# Redesigning a Minibinder for a YdhG-like Domain

The target is the YdhG-like domain-containing protein, and the binder is an 88-residue minibinder.

Target sequence: METNSDKKHVWDKVNQWEEELLFLKAIIDKTELVETIKWGGPIYVYNKKNVIGIGGFKNYFAIWFINGVFLKDEKKRLINAQEDKTKSMRQWRFTSKEEVNEKEVLEYILEAIENEKEGKVIKPSKKETIVSELLEKEMLQNPALKDAFEKFTPYKQYEFLEYIESAKQEKTKLARIEKVIPMILGNIGLNDKYR

Starting binder: SMSDEELIELLLSAAVEGKIRFAYGLPPFFLVPRIYFSDFEEIIKAMEEFLEDMKDYLSDEFLEEFEEFFEAVKNRDIEKIIEFLEKA

Computed backbone of the complex, before any changes:
Amino acid sequence: METNSDKKHVWDKVNQWEEELLFLKAIIDKTELVETIKWGGPIYVYNKKNVIGIGGFKNYFAIWFINGVFLKDEKKRLINAQEDKTKSMRQWRFTSKEEVNEKEVLEYILEAIENEKEGKVIKPSKKETIVSELLEKEMLQNPALKDAFEKFTPYKQYEFLEYIESAKQEKTKLARIEKVIPMILGNIGLNDKYR
Amino acid sequence: SMSDEELIELLLSAAVEGKIRFAYGLPPFFLVPRIYFSDFEEIIKAMEEFLEDMKDYLSDEFLEEFEEFFEAVKNRDIEKIIEFLEKA
């Protein structure tokens, strides 16, 4: 009975590509990218910028290029499986070690590094700033509320503002403000129960 | 009631098989092959780190769905989690 061996085998689905991923790592290691552990796995970084990641799925293993949109990709190796989900990320999928052309992979990685050195970025989309004069008035009168609100991420701040200002009537906006004040003071985002 | 180990296996299996509806073929789930999550809090930490690092590179639609899923995972809301797994 090998219970410790059995625990390792529980993760066999996620480790089936270990040899192939080590092969990709060996290619990446020929570059100036630095391996860091993020999001549960290896991410390869240039000057604190995430450049690529590698990983495996049931039926393939892949390289993700965080800013893959800037790669020339003349041979069309890269895909974007859900174009509405990412602004810049692209992936290159493989189903065997033999599909990995080391020269091509290295060329893509070196181009990705050069794109980072050149400062190519997709600028973050600016959500239209929502201004709530009623909430700003409350925060002027209550610095603790202001401090608590400013501790939220920009996205969670936006959710509060949209909730308040999507109302058409001032009375409704005030009622929504009264509802969210204790949430803000308690560091509870508007949708945290669903997250 | 599902144990933490069973929940971890469910989440990792779904990620590897591309069954997480909003994230099919996207980076949050290529975390899995290189680091073994030893407990539930490591999954939560990885999801938080991903959101913080990548929010400017992802659409608002993805971020909203990711945050809904993340909250379900944090709360061990099995029924809600399963709702995200059926159409990857």

Every structure and every outcome below was computed, not measured: changes in binding reflect how a structure prediction model scored the interface of each variant.

## Around the target's Trp39 and Lys85

The first step made two mutations in the starting design, tyrosine 24 to asparagine and methionine 54 to asparagine. Tyr24, in a loop, made a hydrogen bond from its backbone to the target's Gln82. Met54, on the second helix, packed against the target's Trp39, Ile66 and Met89. Predicted affinity was about level with the start, which remained the running best. Asn24 kept the backbone hydrogen bond, while Asn54 kept only the contact with Trp39. Losing two hydrophobic contacts without a predicted penalty is not something the contacts explain.

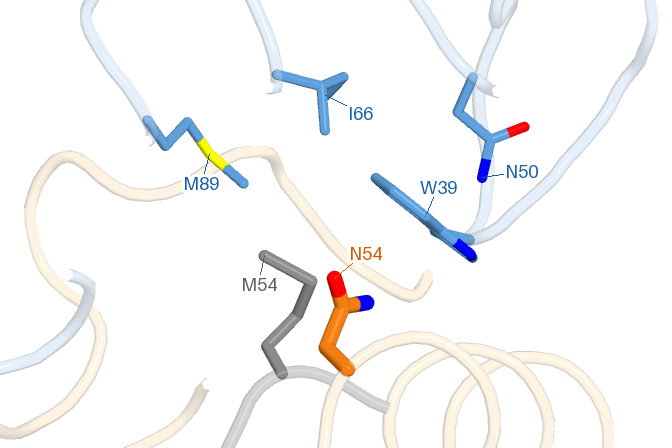
Close-up of methionine 54 to asparagine, with the old side chain in gray, the new one in orange and the target's Trp39, Asn50, Ile66 and Met89 in blue. Each close-up shows one of several predicted models, with close polar atoms joined by dashes; the text counts only contacts that most of the models share.

The next step went back to the starting design and turned to its third helix, with phenylalanine 69 to threonine and asparagine 75 to tyrosine. Neither original residue had a steady contact with the target. The pair was predicted to weaken binding, so neither mutation was kept. The new residues did not touch the target either, but the binder settled in a shifted pose, without the salt bridge from its Asp53 to the target's Lys38 or the backbone hydrogen bond from its Gly25 to Gln91. The contacts do not show how mutations so far from the interface led to this.

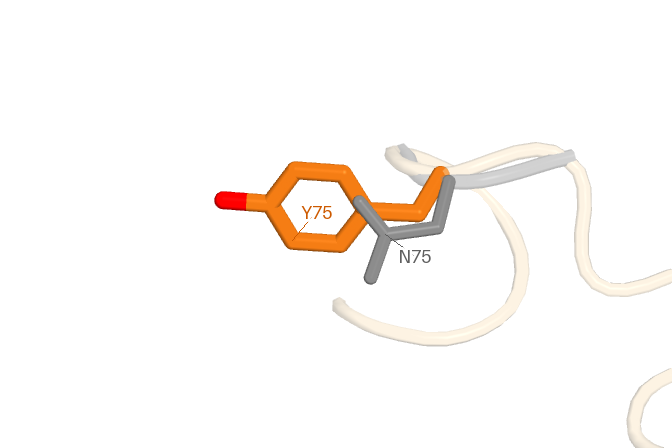
Close-up of asparagine 75 to tyrosine, with the old binder laid onto the new pose and no target residue near enough to be drawn.

Four mutations were then made together in the starting design: phenylalanine 30 to aspartate, phenylalanine 62 to glutamate, glutamate 67 to arginine and glutamate 71 to glutamine. Phe30, in the loop between the first two helices, packed on the target's Phe57. Phe62, on the third helix, lay against the target's Lys85. Positions 67 and 71 had no steady contact. The set was predicted to destabilize the complex, and the start stayed in place. Glu62 still reached Lys85 and added a hydrogen bond to Thr86, but Asp30 only brushed Val14 and Asn15, and the pose moved. One likely factor is that a charged aspartate is a poor substitute for an aromatic ring beside Phe57, though the four mutations cannot be separated.

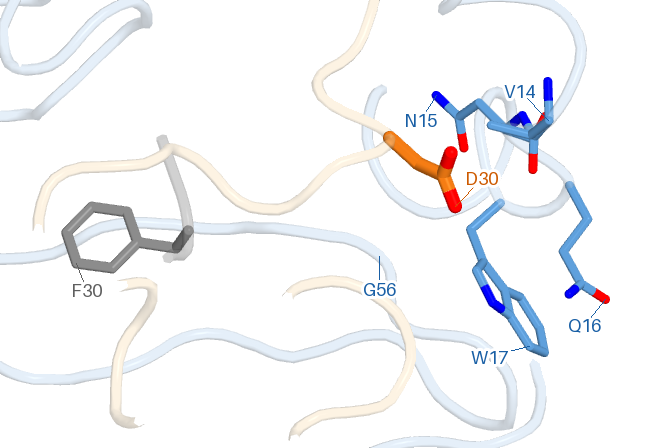
Close-up of phenylalanine 30 to aspartate, with the old binder laid onto the new pose and the target's Val14, Asn15, Gln16, Trp17 and Gly56.

Another step from the starting design combined tyrosine 36 to proline with aspartate 53 to glutamate. Tyr36, in the loop, had no steady contact. Asp53, on the second helix, formed a salt bridge with the target's Lys38 and both hydrogen-bonded to and packed on Trp39. Together they were predicted to strengthen binding, and both were carried forward in a new running best. Glu53 kept the salt bridge, packed on Lys38 and Trp39, and exchanged the hydrogen bond to Trp39 for one to Asn50. Pro36 came only lightly against Trp11. Glutamate's extra length probably let it keep its charge pairing while reaching farther, but proline 36 may share the credit.

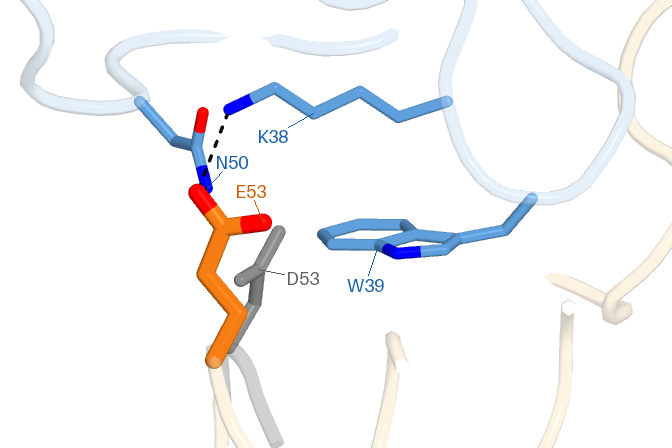
Close-up of aspartate 53 to glutamate, with the target's Lys38, Trp39 and Asn50.

## Around the target's Val14 and Phe57

On that background came glutamate 5 to glutamine and valine 16 to phenylalanine, both on the first helix. Glu5 touched nothing steadily. Val16 packed on the target's Lys13, Val14 and Phe57, and its backbone paired with that of Lys58. Predicted affinity rose, and both mutations joined the running best. Gln5 still made no steady contact, whereas Phe16 kept all the old contacts and added Gly56 and the side of Lys58. The larger aromatic side chain likely covers more of this mostly hydrophobic patch.

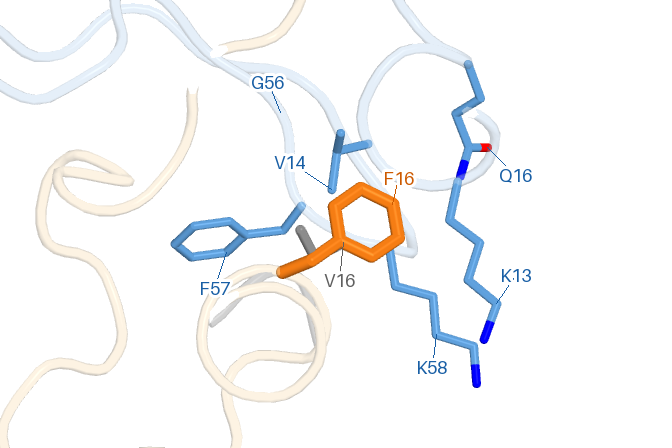
Close-up of valine 16 to phenylalanine, with the target's Lys13, Val14, Gln16, Gly56, Phe57 and Lys58.

Next, two loop residues changed: phenylalanine 29 to arginine and isoleucine 35 to threonine. Phe29 lightly touched the target's Trp39 and Gly40, and Ile35 grazed Trp11. This pair was predicted to weaken binding, and the running best was unchanged. Arg29 and Thr35 both packed on Trp11, but in a shifted pose that lost the backbone hydrogen bonds from the binder's Arg21 and Tyr24 to Gln82. Those losses may outweigh the new contacts with Trp11.

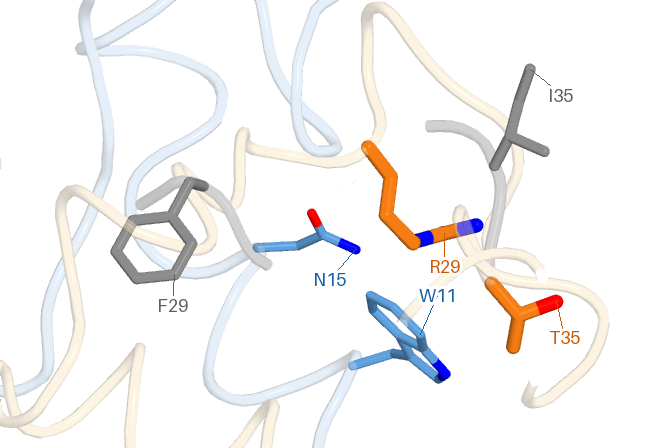
Close-up of phenylalanine 29 to arginine and isoleucine 35 to threonine, with the old binder laid onto the new pose and the target's Trp11 and Asn15.

A broader step combined phenylalanine 16 to valine, tyrosine 24 to glutamate, tyrosine 57 to histidine and phenylalanine 62 to leucine. Phe16 had the broad contacts just described. Tyr24 packed on the target's Gln82 and hydrogen-bonded to Arg93, as well as to Gln82 through its backbone. Tyr57, on the second helix, packed on Ile66 and made backbone hydrogen bonds to Thr86 and Lys87, while Phe62 packed on Lys85. The combination was predicted to destabilize the complex, and none of it was kept. Val16 now packed only on Val14 and Phe57, and Glu24 lost the contact with Arg93. His57 gained a hydrogen bond to Ser88, and Leu62 still met Lys85. The smaller side chain at 16 plausibly contributed, since it covers less of the target.

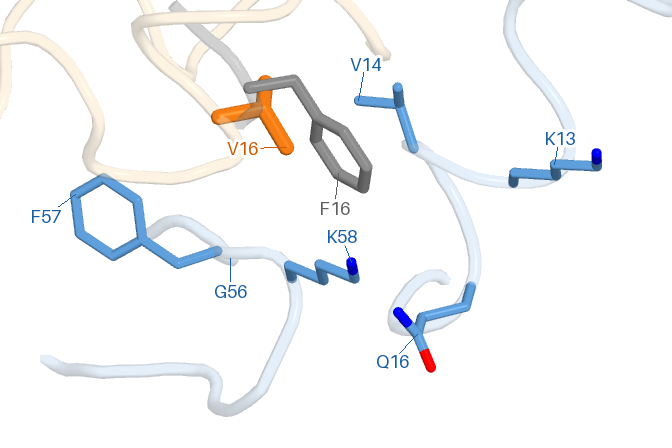
Close-up of phenylalanine 16 to valine, with the target's Lys13, Val14, Gln16, Gly56, Phe57 and Lys58.

Four more mutations followed on the same running best: serine 13 to histidine, phenylalanine 22 to leucine, glutamate 64 to proline and glutamate 65 to aspartate. Ser13 lightly touched the target's Val10, Phe22 brushed Gln82 and Lys85, and Glu64 grazed Tyr155. Glu65, on the third helix, held a salt bridge with Lys85. Predicted affinity fell, so the running best carried on without them. His13 packed on Val10, Leu22 on Trp64 and Met89, and Pro64 on Tyr155, yet Asp65 lost its partner and only skimmed Arg195 in a shifted pose. The lost charge pair is a reasonable suspect, but no variant tested it alone.

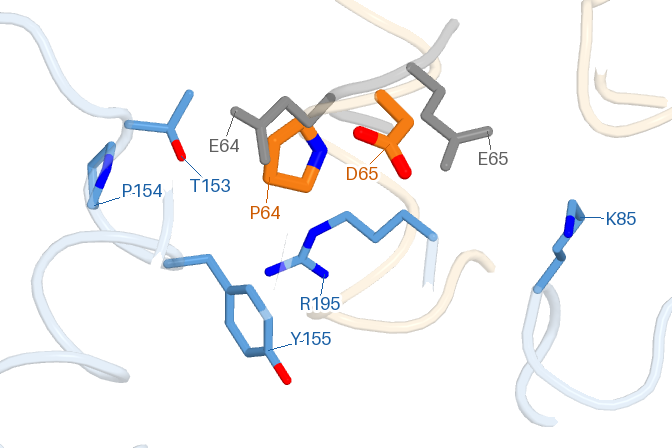
Close-up of glutamate 64 to proline and glutamate 65 to aspartate, with the target's Lys85, Thr153, Pro154, Tyr155 and Arg195.

The loop was revisited with proline 27 to aspartate and phenylalanine 29 to leucine. Pro27 packed on the target's Trp64 and Met89, while Phe29 had only its light touch on Trp39 and Gly40. The double mutant was predicted to bind less well, and both residues stayed as they were. Leu29 gained packing on Trp39, Ile43 and Gly53, but Asp27 was left with faint contact to Phe57 and Trp64, and the pose shifted. A charged side chain is probably a poor fit beside those two aromatic residues.

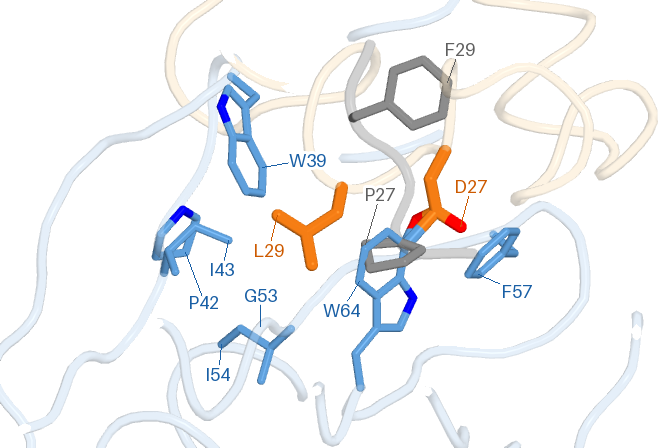
Close-up of proline 27 to aspartate and phenylalanine 29 to leucine, with the old binder laid onto the new pose and the target's Trp39, Pro42, Ile43, Gly53, Ile54, Phe57 and Trp64.

Then came glutamate 9 to alanine, phenylalanine 16 to threonine, phenylalanine 22 to leucine and alanine 23 to serine. Glu9 had no steady contact in this background. Phe16 covered the target from Lys13 to Lys58, and Phe22 and Ala23 sat lightly near Gln82. This set was predicted to weaken binding by a large margin, and it was dropped. Thr16 kept its backbone pairing with Lys58 but packed only on Val14. Ala9 just reached Val10, Leu22 touched what Phe22 had, and Ser23 lost its light contact. Replacing a large aromatic side chain with a small polar one at 16 is the likeliest cause, though not an isolated one.

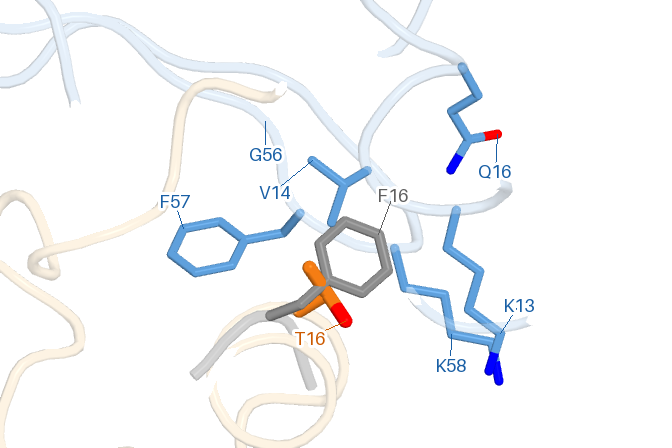
Close-up of phenylalanine 16 to threonine, with the target's Lys13, Val14, Gln16, Gly56, Phe57 and Lys58.

## From the target's Lys13 to Arg93

The following step changed leucine 12 to alanine, glutamate 17 to aspartate, alanine 23 to leucine and phenylalanine 29 to asparagine. On the first helix, Leu12 packed on the target's Val10 and Trp11, and Glu17 on Lys58. In the loop, Ala23 barely met Gln82, and Phe29 barely met Trp39 and Gly40. The four were predicted to stabilize the complex, and all of them entered the running best. Asn29 packed on Trp39 and Gly41, and its side chain hydrogen-bonded to the backbone of Lys38. Asp17 formed a salt bridge with Lys13, Ala12 kept Trp11, and Leu23 lightly touched Phe57. The new polar and charged contacts probably helped, but how much each mutation contributed is unknown.

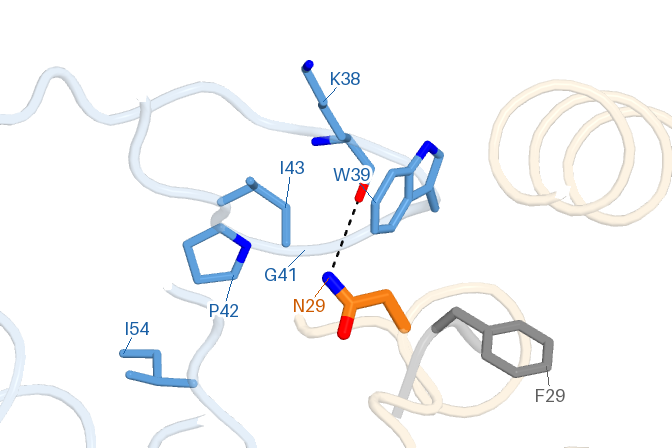
Close-up of phenylalanine 29 to asparagine, with the target's Lys38, Trp39, Gly41, Pro42, Ile43 and Ile54.

From this updated design, tyrosine 24 became phenylalanine, arginine 34 glutamine, leucine 58 methionine and serine 59 threonine. Tyr24 now packed on the target's Phe57 and Tyr60, with its backbone bonded to Gln82. Arg34 packed on Pro42 and paired through its backbone with Gly40. Leu58 packed on Met89, and Ser59 hydrogen-bonded to the backbone of Asp84, paired with Lys85 and packed on it. The group was predicted to bind more weakly, and the earlier residues were retained. Most contacts survived, and some grew: Gln34 added a hydrogen bond to the backbone of Ile54, and Thr59 packed more widely. Phe24, however, moved off Phe57 and Tyr60, and Asn29 lost its hydrogen bond to Lys38. Those losses may matter, but the contacts do not settle it.

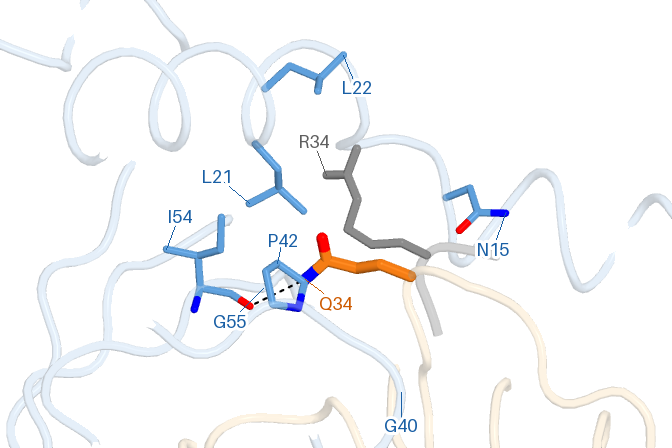
Close-up of arginine 34 to glutamine, with the target's Asn15, Leu21, Leu22, Gly40, Pro42, Ile54 and Gly55.

Position 24 changed again, tyrosine to glutamate, alongside aspartate 60 to glutamate on the third helix, where Asp60 had no steady contact. Tyr24 had the same aromatic packing and backbone hydrogen bond as before. The prediction came out about even with the running best, which was left unchanged. Glu24 formed a salt bridge with the target's Arg93 and a backbone hydrogen bond to Gln91, while Glu60 only grazed Ser166. The new charge pair may have made up for the lost aromatic packing.

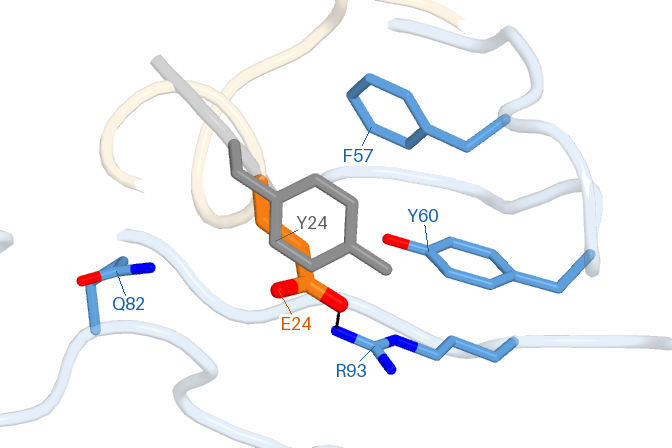
Close-up of tyrosine 24 to glutamate, with the target's Phe57, Tyr60, Gln82 and Arg93.

Aspartate 60 to glutamate was tried once more, this time with phenylalanine 62 to leucine. Asp60 started with no steady contact, and Phe62 packed on the target's Lys85. Here the pair was predicted to weaken binding, and neither mutation was adopted. Glu60 gained a salt bridge with Arg176 and packed on Ser166, and Leu62 still lay on Lys85. Since the same change at 60 was roughly neutral alongside glutamate 24, suspicion falls on leucine 62, perhaps because it lacks an aromatic ring to set against the charged lysine.

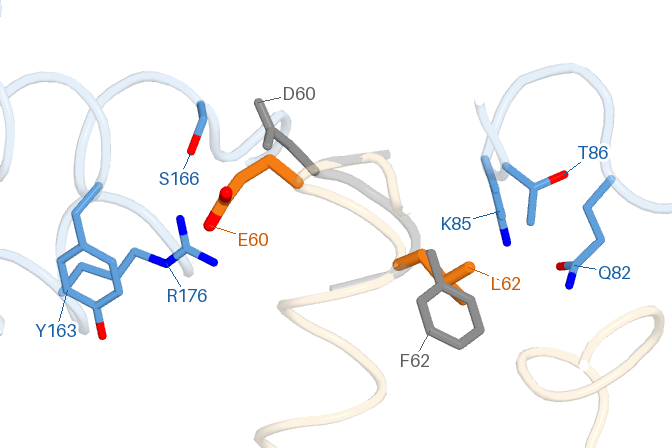
Close-up of aspartate 60 to glutamate and phenylalanine 62 to leucine, with the target's Gln82, Lys85, Thr86, Tyr163, Ser166 and Arg176.

## Along the target's Trp11 and Trp39

The next step paired glutamate 9 to arginine with glutamate 53 to aspartate. In this background Glu9, on the first helix, packed on the target's Val10 and Trp11 and hydrogen-bonded to Trp11. Glu53 had its salt bridge with Lys38, its hydrogen bond to Asn50 and its packing on Lys38 and Trp39. Predicted affinity fell sharply, and both glutamates were kept. Arg9 only skimmed His9, Val10 and Trp11. Asp53 held the salt bridge and regained a hydrogen bond to Trp39, but lost Asn50. Both sites lost contacts that glutamate had made, so the large drop cannot be pinned on one.

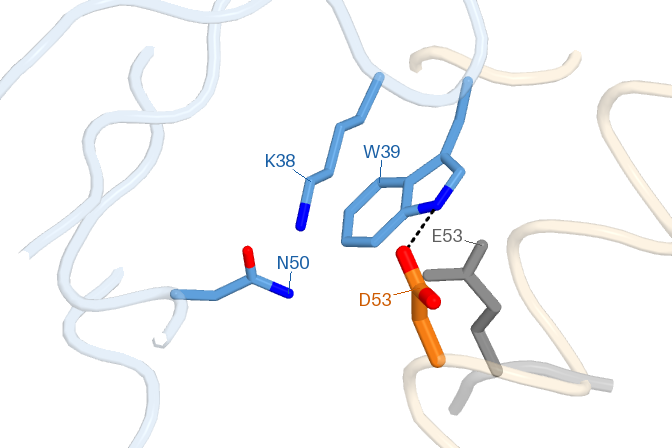
Close-up of glutamate 53 to aspartate, with the target's Lys38, Trp39 and Asn50.

Finally, phenylalanine 30 was changed to tryptophan and aspartate 60 to serine. Phe30 paired through its backbone with the target's Trp39, and Asp60 again had no steady contact. The pair was predicted to weaken binding and was not carried forward. Trp30 kept the backbone pairing and packed on Trp39, and Ser60 packed on Ser166. Nearby, though, Tyr24 lost its packing on Phe57 and Asn29 its hydrogen bond to Lys38. The larger ring may have disturbed its neighbors.

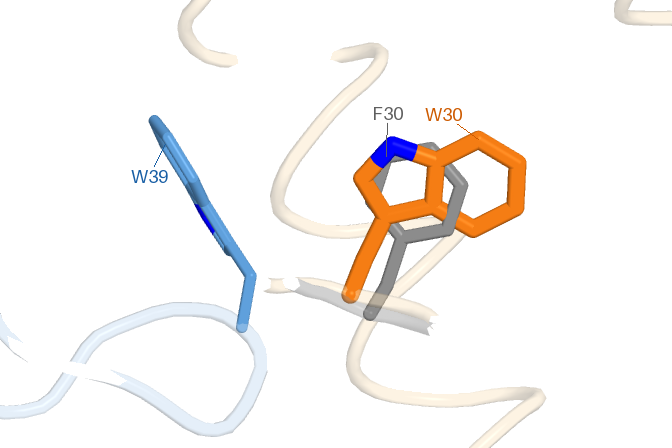
Close-up of phenylalanine 30 to tryptophan, with the target's Trp39.

The overall best is therefore the design that took in alanine 12, aspartate 17, leucine 23 and asparagine 29, on top of glutamine 5, phenylalanine 16, proline 36 and glutamate 53. It is predicted to bind far better than the start, and its modelled interface is confident.

Final binder: SMSDQELIELLASAAFDGKIRFLYGLPPNFLVPRIPFSDFEEIIKAMEEFLEEMKDYLSDEFLEEFEEFFEAVKNRDIEKIIEFLEKA

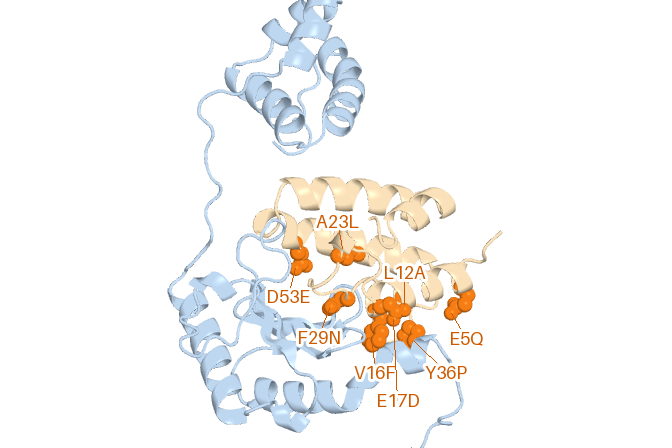
The whole final complex, with the target in pale blue, the binder in pale orange and the side chains that differ from the start as orange spheres.

## What this target wants from a binder

The predictions favor a large aromatic residue at binder position 16, against the target's Val14, Phe57 and the side of Lys58. Phenylalanine arrived with a predicted gain, and the sets that put valine or threonine there fell, though always with other mutations.

At position 53 they favor an acid that pairs with Lys38, with glutamate ahead of aspartate in both comparisons, neither of them isolated. Glutamate 9 also looks worth keeping near Trp11, since both sets that replaced it fell far. On the third helix, phenylalanine 62 over Lys85 seems better than leucine or glutamate, and glutamate 65 offers that lysine a salt bridge.

In the loop, asparagine 29 suits the polar backbone at Lys38, while the sets with arginine or leucine there did worse. Proline 27 and phenylalanine 30 are best left alone on present evidence. Position 24 is more forgiving: asparagine and glutamate each appeared in a roughly neutral pair, although larger sets with glutamate or phenylalanine there fell.

What to avoid, as far as the predictions go, is placing an acid beside Phe57 and Trp64, shrinking the side chain at 16, or assuming that an added contact means a gain. Several variants picked up new contacts and were still predicted to bind less well.